Q: What are the two sequences?

A: The target is a bacterial DUF427 domain-containing protein: MPRAIWNGRVIAESDDTVVVEGNHYFPRDAVRSEYLRASEKHTICVWKGRASYFSLQAEDERAEDAAWFYPKPFRPAARIGGRVAFGSGITIGE

The starting design is a 77-residue minibinder: QEIEEVVTIEFDSKEDMKEYVDALEEYKEDDFYYKNDKGEIYKVKKVTKVIEVEENEDGSSKYTLKLIFKKDNKKLQ

A model of the two together, with the target as the first chain:
Amino acid sequence: MPRAIWNGRVIAESDDTVVVEGNHYFPRDAVRSEYLRASEKHTICVWKGRASYFSLQAEDERAEDAAWFYPKPFRPAARIGGRVAFGSGITIGE
Amino acid sequence: QEIEEVVTIEFDSKEDMKEYVDALEEYKEDDFYYKNDKGEIYKVKKVTKVIEVEENEDGSSKYTLKLIFKKDNKKLQ
């Protein structure tokens, strides 16, 4: 079962991830929302669409813009719509 | 130095391909970024679309869209 691990914390866990370009995309409801903080960062991928970001926060630890998702992906990326992926500093374990 | 990237997308129908192209064209050409597998983000320049159509033995068509672009070393905004 894939788990996203950040600073020893399991922040997401699911058997239902989609892997795209080496990133595990977790269902939104598999992500522990208490670690998520709003971000104004966006990027636009030519084939996936516009990404929105979260920062991660726990106590006094923070990772800026370390998570992203595509709320309205372009059709070629429809299968990752609304799913959350994690960047460097987050380990995917089983 | 600018490096050329190619993204290849296959569609089951011309209609699906057109829907994607229309959605892509709603964005301005200078709004695109490329994020690599290390999380590094680069500005994208001059997206070129190349359409290839292949006819299968059963008479159906396969549509391939190649997006050809250069990435700039400009910092993420």

Q: Where do they meet?

A: The binder's first helix lies against the target's Phe74, Arg75 and Pro76, and its second strand pairs with the target's backbone at Ile44. Several hydrophobic binder side chains gather around the target's Val46. Every structure and outcome here is computed, with no binding measurements behind it.

Q: Does Phe32Gly make this a better or a worse binder?

A: A worse one, by prediction. The binder's Phe32 sits in a loop and packs against the target's Ile44 and Val46. With glycine, no reliable bound arrangement emerges, probably because the hydrophobic cover is gone and the loop is looser. The starting sequence remains the working design.

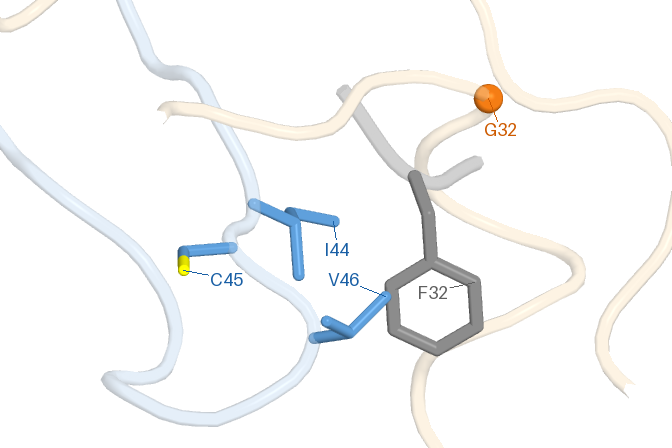
Phe32Gly is overlaid on the earlier pose near the target's Ile44, Cys45 and Val46, with the old side chain gray, the new orange and target residues blue. Dashes in these pictures mark polar contacts in a single prediction; only those that persist from model to model count as bonds in the text.

Q: Is binding preserved in the Leu24Tyr variant?

A: It is predicted to be preserved and improved. On the binder's first helix, Leu24 touches the target's Val46 and Phe74, while tyrosine touches only Phe74, a plausible partner for an aromatic ring. The target's Val46 gains a backbone hydrogen bond with binder Tyr33 and contact with binder Val44, and binder Asp30 meets the target's Ile44. The benefit may lie in this wider settling. Tyr24 joins the working design.

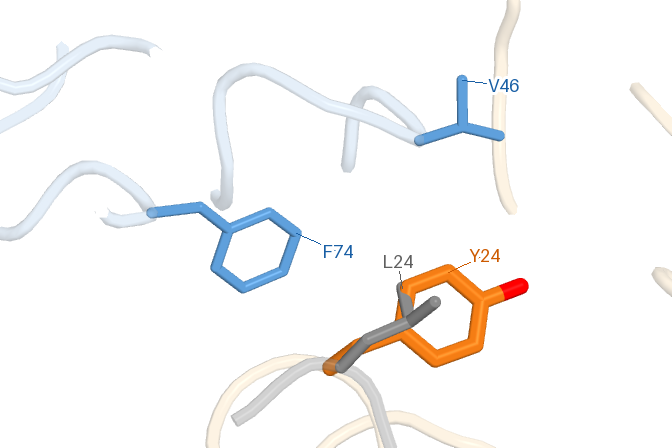
Leu24Tyr is shown with the target's Val46 and Phe74.

Q: Do Tyr24Trp and Tyr27Phe together weaken binding?

A: Yes, in the prediction they do. Tryptophan keeps the target's Phe74 and adds Val46, while phenylalanine, a turn along the helix, keeps Tyr27's contacts with the target's Ile44, Arg50 and Phe74. The contacts don't explain the decline, and neither mutation can be singled out. Both tyrosines stay.

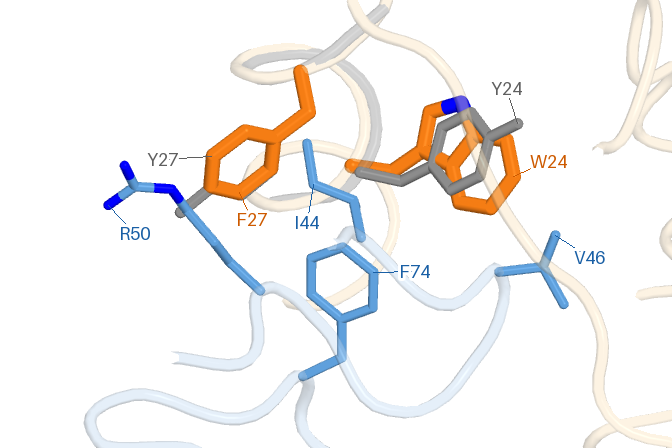
Tyr24Trp and Tyr27Phe appear beside the target's Ile44, Val46, Arg50 and Phe74.

Q: Is Tyr24Arg better or worse?

A: It is modelled as worse. Arginine still lies against the target's Phe74 and adds a hydrogen bond to its Val46 backbone. Binder Phe32 also reaches Phe74, but binder Asp30 loses the target's Ile44. A flexible, charged side chain may suit this hydrophobic patch less than tyrosine, which is retained.

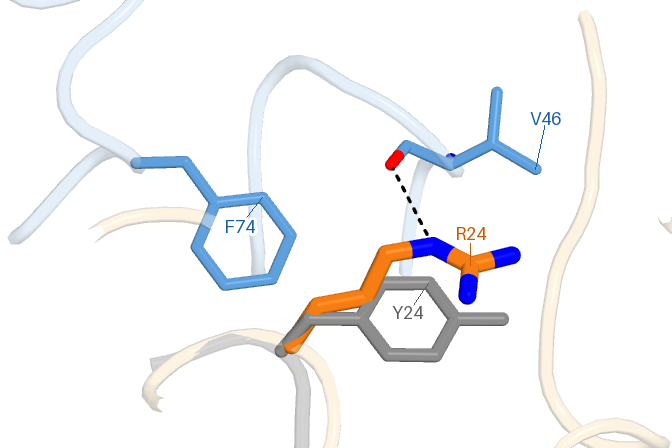
Tyr24Arg is drawn with the target's Val46 and Phe74.

Q: Does binding survive Lys28Leu?

A: No, predicted binding falls sharply, and the variant finds no dependable placement. The binder's Lys28, on the first helix, has no lasting target contact, so no lost interaction accounts for this. Leucine might disturb how the helix sits within the binder. The lysine stays.

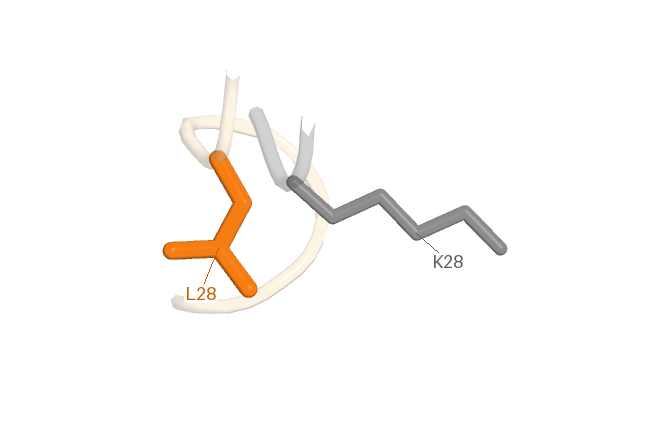
Lys28Leu is overlaid on the earlier pose, with no target residue close enough to draw.

Q: Does Leu67Tyr weaken binding?

A: Yes, the computed loss is large. Leu67, on the binder's fifth strand, packs against the target's Val46, and with tyrosine the complex has no well-defined pose. The larger, polar-tipped ring probably fits poorly among the side chains enclosing that valine. Leucine is kept.

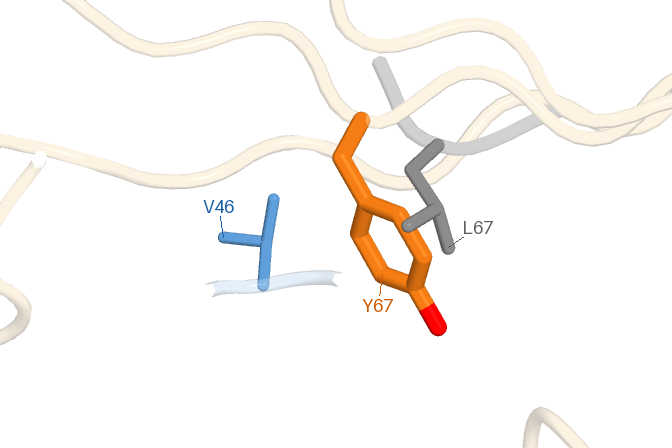
Leu67Tyr is shown beside the target's Val46.

Q: Would Tyr20Phe give a better or a worse binder?

A: A worse one is expected. The ring on the binder's first helix still meets the target's Phe74 and Pro76, but without the hydroxyl, the hydrogen bond to the target's Val46 backbone disappears. Val46 also loses binder Val44 and Leu67, though it gains binder Tyr34. The hydroxyl seems to help position that target loop, and Tyr20 stays.

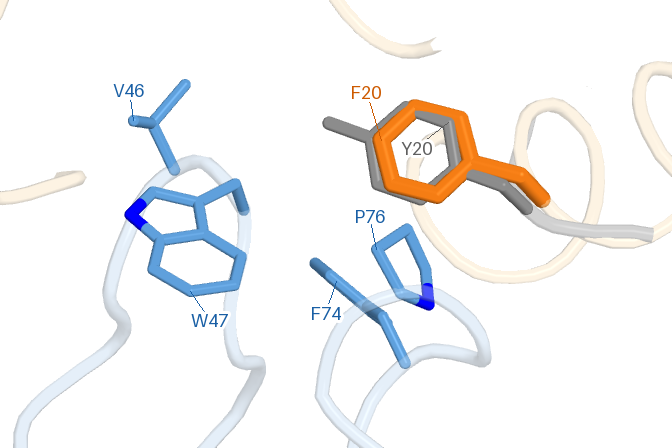
Tyr20Phe appears with the target's Val46, Trp47, Phe74 and Pro76.

Q: Is binding preserved with Tyr33Phe plus Leu76Tyr?

A: Preserved and improved, according to the prediction. On the binder's second strand, Phe33 keeps the packing on the target's Thr43 and the backbone pairing with Ile44, though the backbone bond to Val46 goes. Binder position 76, near the chain's end, makes no consistent target contact either way. The contacts leave the gain unexplained, and neither mutation can take the credit alone. Both are carried forward.

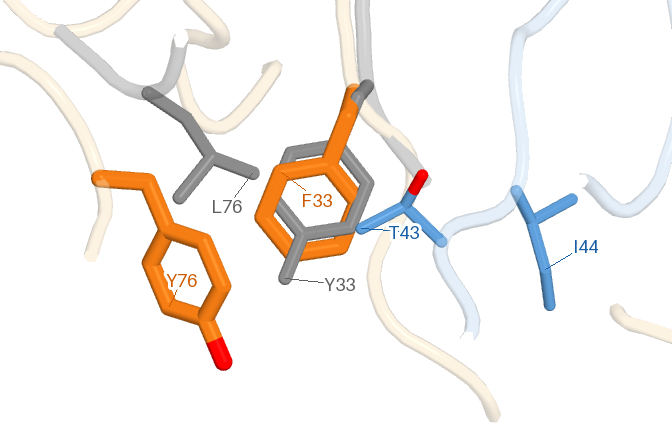
Tyr33Phe and Leu76Tyr are shown in a close-up that includes the target's Thr43 and Ile44.

Q: Does Phe33Val weaken binding?

A: Yes, the modelled binding is weaker. Valine suits strands and keeps both the contact with the target's Thr43 and the pairing with Ile44. Binder Phe32 gains the target's Cys45, while binder Asp30 loses Ile44. The smaller side chain may cover this edge less well than a ring, so Phe33 remains.

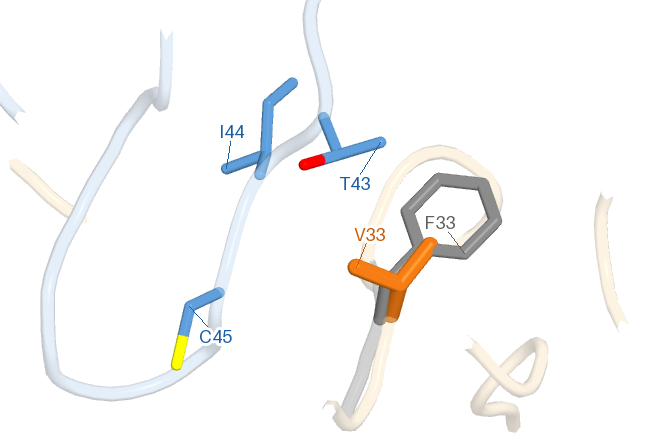
Phe33Val is drawn against the target's Thr43, Ile44 and Cys45.

Q: Better or worse with Ala23Gly?

A: Predicted to be far worse. The binder's Ala23 rests its methyl group on the target's Phe74, which glycine only grazes. Glycine also tends to destabilize helices, so it probably costs both a close fit and rigidity. Alanine stays.

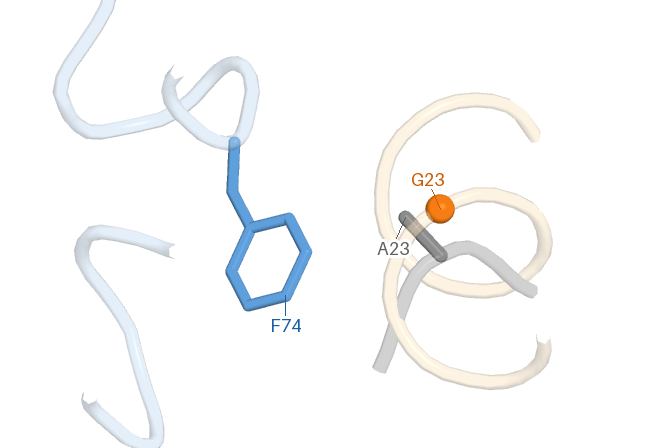
Ala23Gly is shown next to the target's Phe74.

Q: Does binding hold up with Asp30Glu?

A: No, it is predicted to decline. Asp30, in a binder loop, packs against the target's Ile44, whereas glutamate makes no stable contact. Binder Phe32 picks up the target's Cys45 and Phe74, but binder Tyr27 loses the target's Arg50. With the charge unchanged, the extra length is the likely problem. Aspartate is kept.

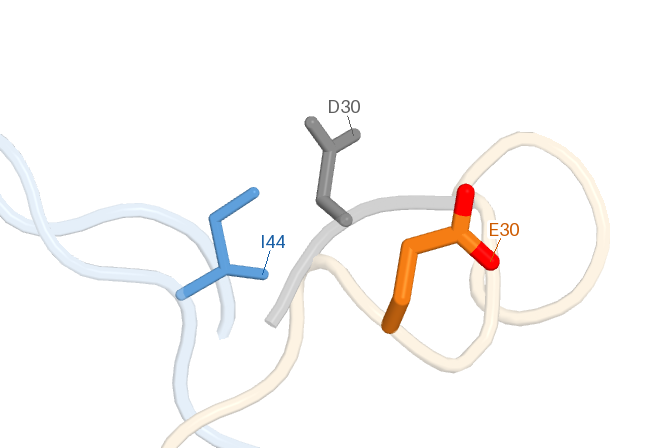
Asp30Glu appears beside the target's Ile44.

Q: Does Tyr34His weaken binding?

A: No, it greatly strengthens predicted binding. Tyr34, on the binder's second strand, has no persistent target contact, and histidine just brushes the target's Glu21. A smaller ring able to donate a hydrogen bond may suit that acidic neighbor, but so faint a contact doesn't explain so large a gain. His34 enters the working design.

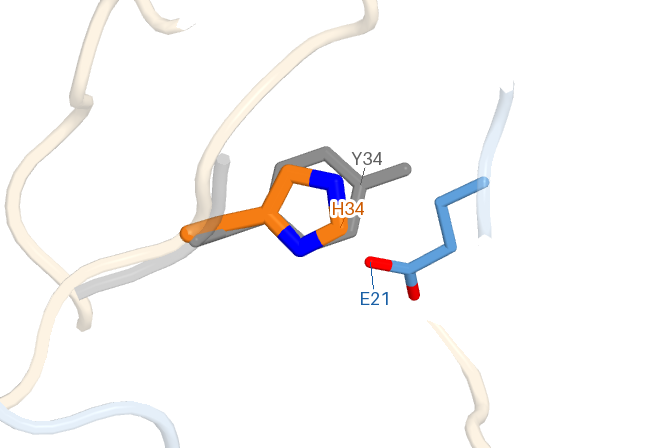
Tyr34His is drawn with the target's Glu21.

Q: Is the binder better or worse for Lys45Leu?

A: Worse, as computed. Neither residue at this position on the binder's fourth strand holds a target contact. Elsewhere, binder Phe32 gains the target's Cys45, while binder Tyr27 and Asp30 lose the target's Arg50 and Ile44, respectively. The effect looks indirect, and Lys45 stays.

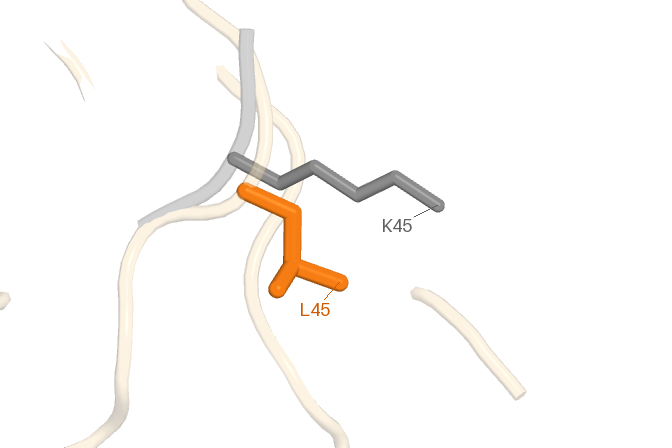
Lys45Leu is shown with no target residue near enough to draw.

Q: Is binding maintained with Asp37Ile?

A: No, the prediction has it reduced. The binder's loop residue Asp37 lies against the target's Gly22, while isoleucine only skims Glu21. Two hydrogen bonds involving backbone vanish, from binder Asn36 to target Asn23 and from binder Lys38 to target Ser88, although binder Tyr24 regains the target's Phe74. Aspartate often favors turns, and branched isoleucine may distort this one. Asp37 remains.

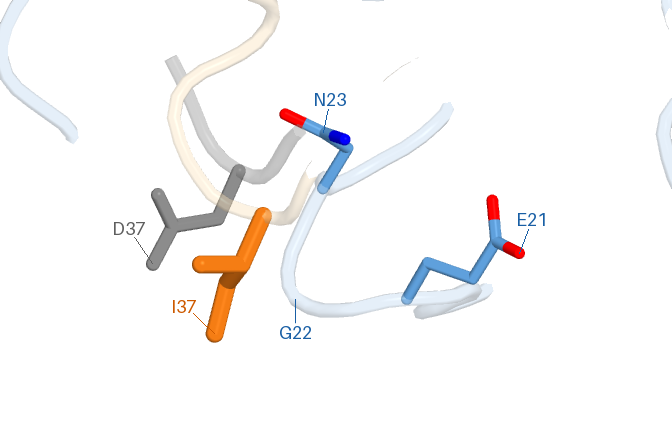
Asp37Ile appears near the target's Glu21, Gly22 and Asn23.

Q: Does Lys49Phe weaken binding?

A: No, it is expected to strengthen it. This position on the binder's fourth strand has no regular target contact before or after. However, binder His34 now hydrogen-bonds to the target's Glu21, and binder Leu67 reaches the target's Trp47. Phenylalanine may steady the binder's sheet and so help from a distance. It is carried forward.

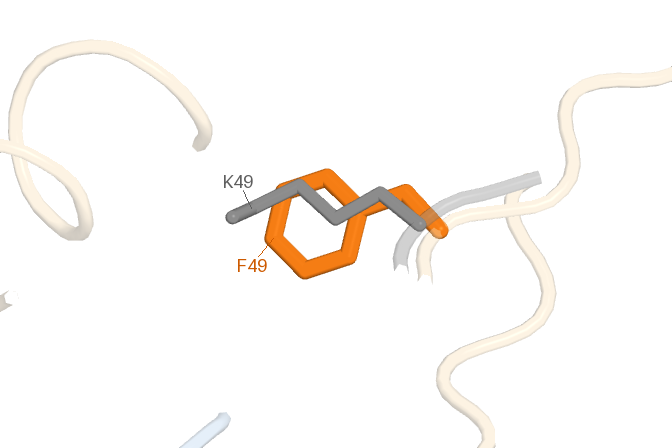
Lys49Phe is shown without target residues, as none lies close enough.

Q: Do Tyr20Trp and Asp30Phe make a better or a worse binder?

A: A worse one, in the prediction. Tryptophan keeps the hydrogen bond to the target's Val46 backbone and the packing on Phe74 and Pro76, but loses Tyr20's contact with Trp47. Binder Phe30 meets the target's Ile44, as aspartate does. Binder Ile9 and Val47 gain the target's Trp47 and Val46, respectively, while binder Tyr27 loses the target's Arg50. Added bulk may shift the fit, but either mutation could be responsible. Neither is kept.

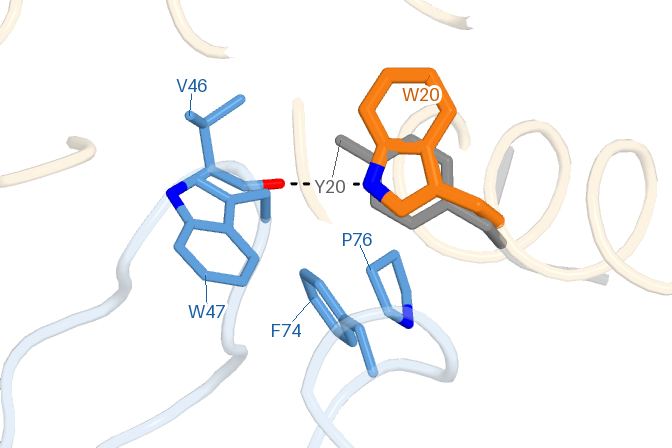
Tyr20Trp is drawn with the target's Val46, Trp47, Phe74 and Pro76.

Q: Is binding preserved with Tyr20Val and Leu67Met?

A: No, predicted binding is greatly reduced, with no convincing bound arrangement. The binder's Tyr20 and Leu67 both contact the target's Val46 and Trp47. Valine lacks tyrosine's reach and hydroxyl, and methionine is more flexible than leucine, though their effects can't be separated. The working design is unchanged.

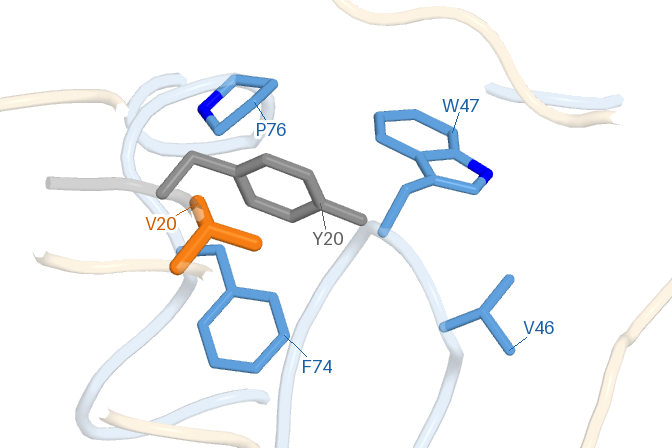
Tyr20Val appears with the target's Val46, Trp47, Phe74 and Pro76.

Q: Which design comes out best?

A: The one carrying Leu24Tyr, Tyr33Phe, Tyr34His, Lys49Phe and Leu76Tyr, which is predicted to bind far better than the start and has a confidently modelled interface: QEIEEVVTIEFDSKEDMKEYVDAYEEYKEDDFFHKNDKGEIYKVKKVTFVIEVEENEDGSSKYTLKLIFKKDNKKYQ

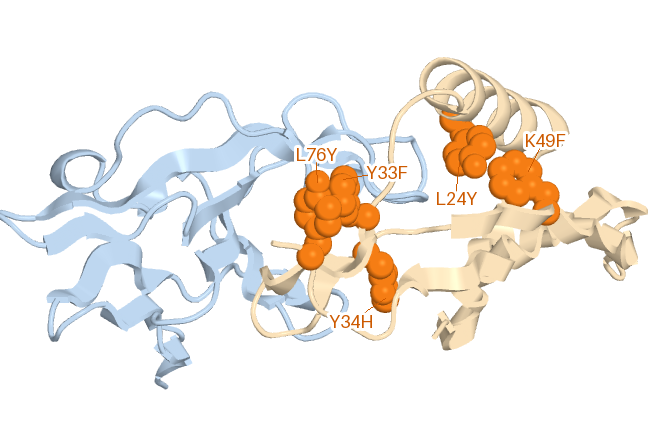
The final complex shows the target in pale blue and the binder in pale orange, with side chains that differ from the start as orange spheres.

Q: What does this target want from a binder?

A: The predictions favor a closely fitted hydrophobic surface around the target's Ile44, Val46, Trp47, Phe74 and Pro76. On the binder's helix, that means Tyr20 with its ring and hydroxyl, a small Ala23 against Phe74, and tyrosines at 24 and 27. The binder's Phe32 and Leu67 help enclose Val46, and its Phe33 pairs backbones with Ile44.

Around that center, they favor histidine at binder position 34, facing the target's Glu21, and short aspartates in the binder's loops at 30 and 37. The binder's Asp16 forms a salt bridge with the target's Arg75, though no variant tests it.

They disfavor glycine at binder positions 23 and 32, tyrosine at 67, and losing the hydroxyl at 20. Hydrophobic swaps away from the interface need individual judgment, since Phe49 helps in the predictions while leucine at 28 or 45 hurts.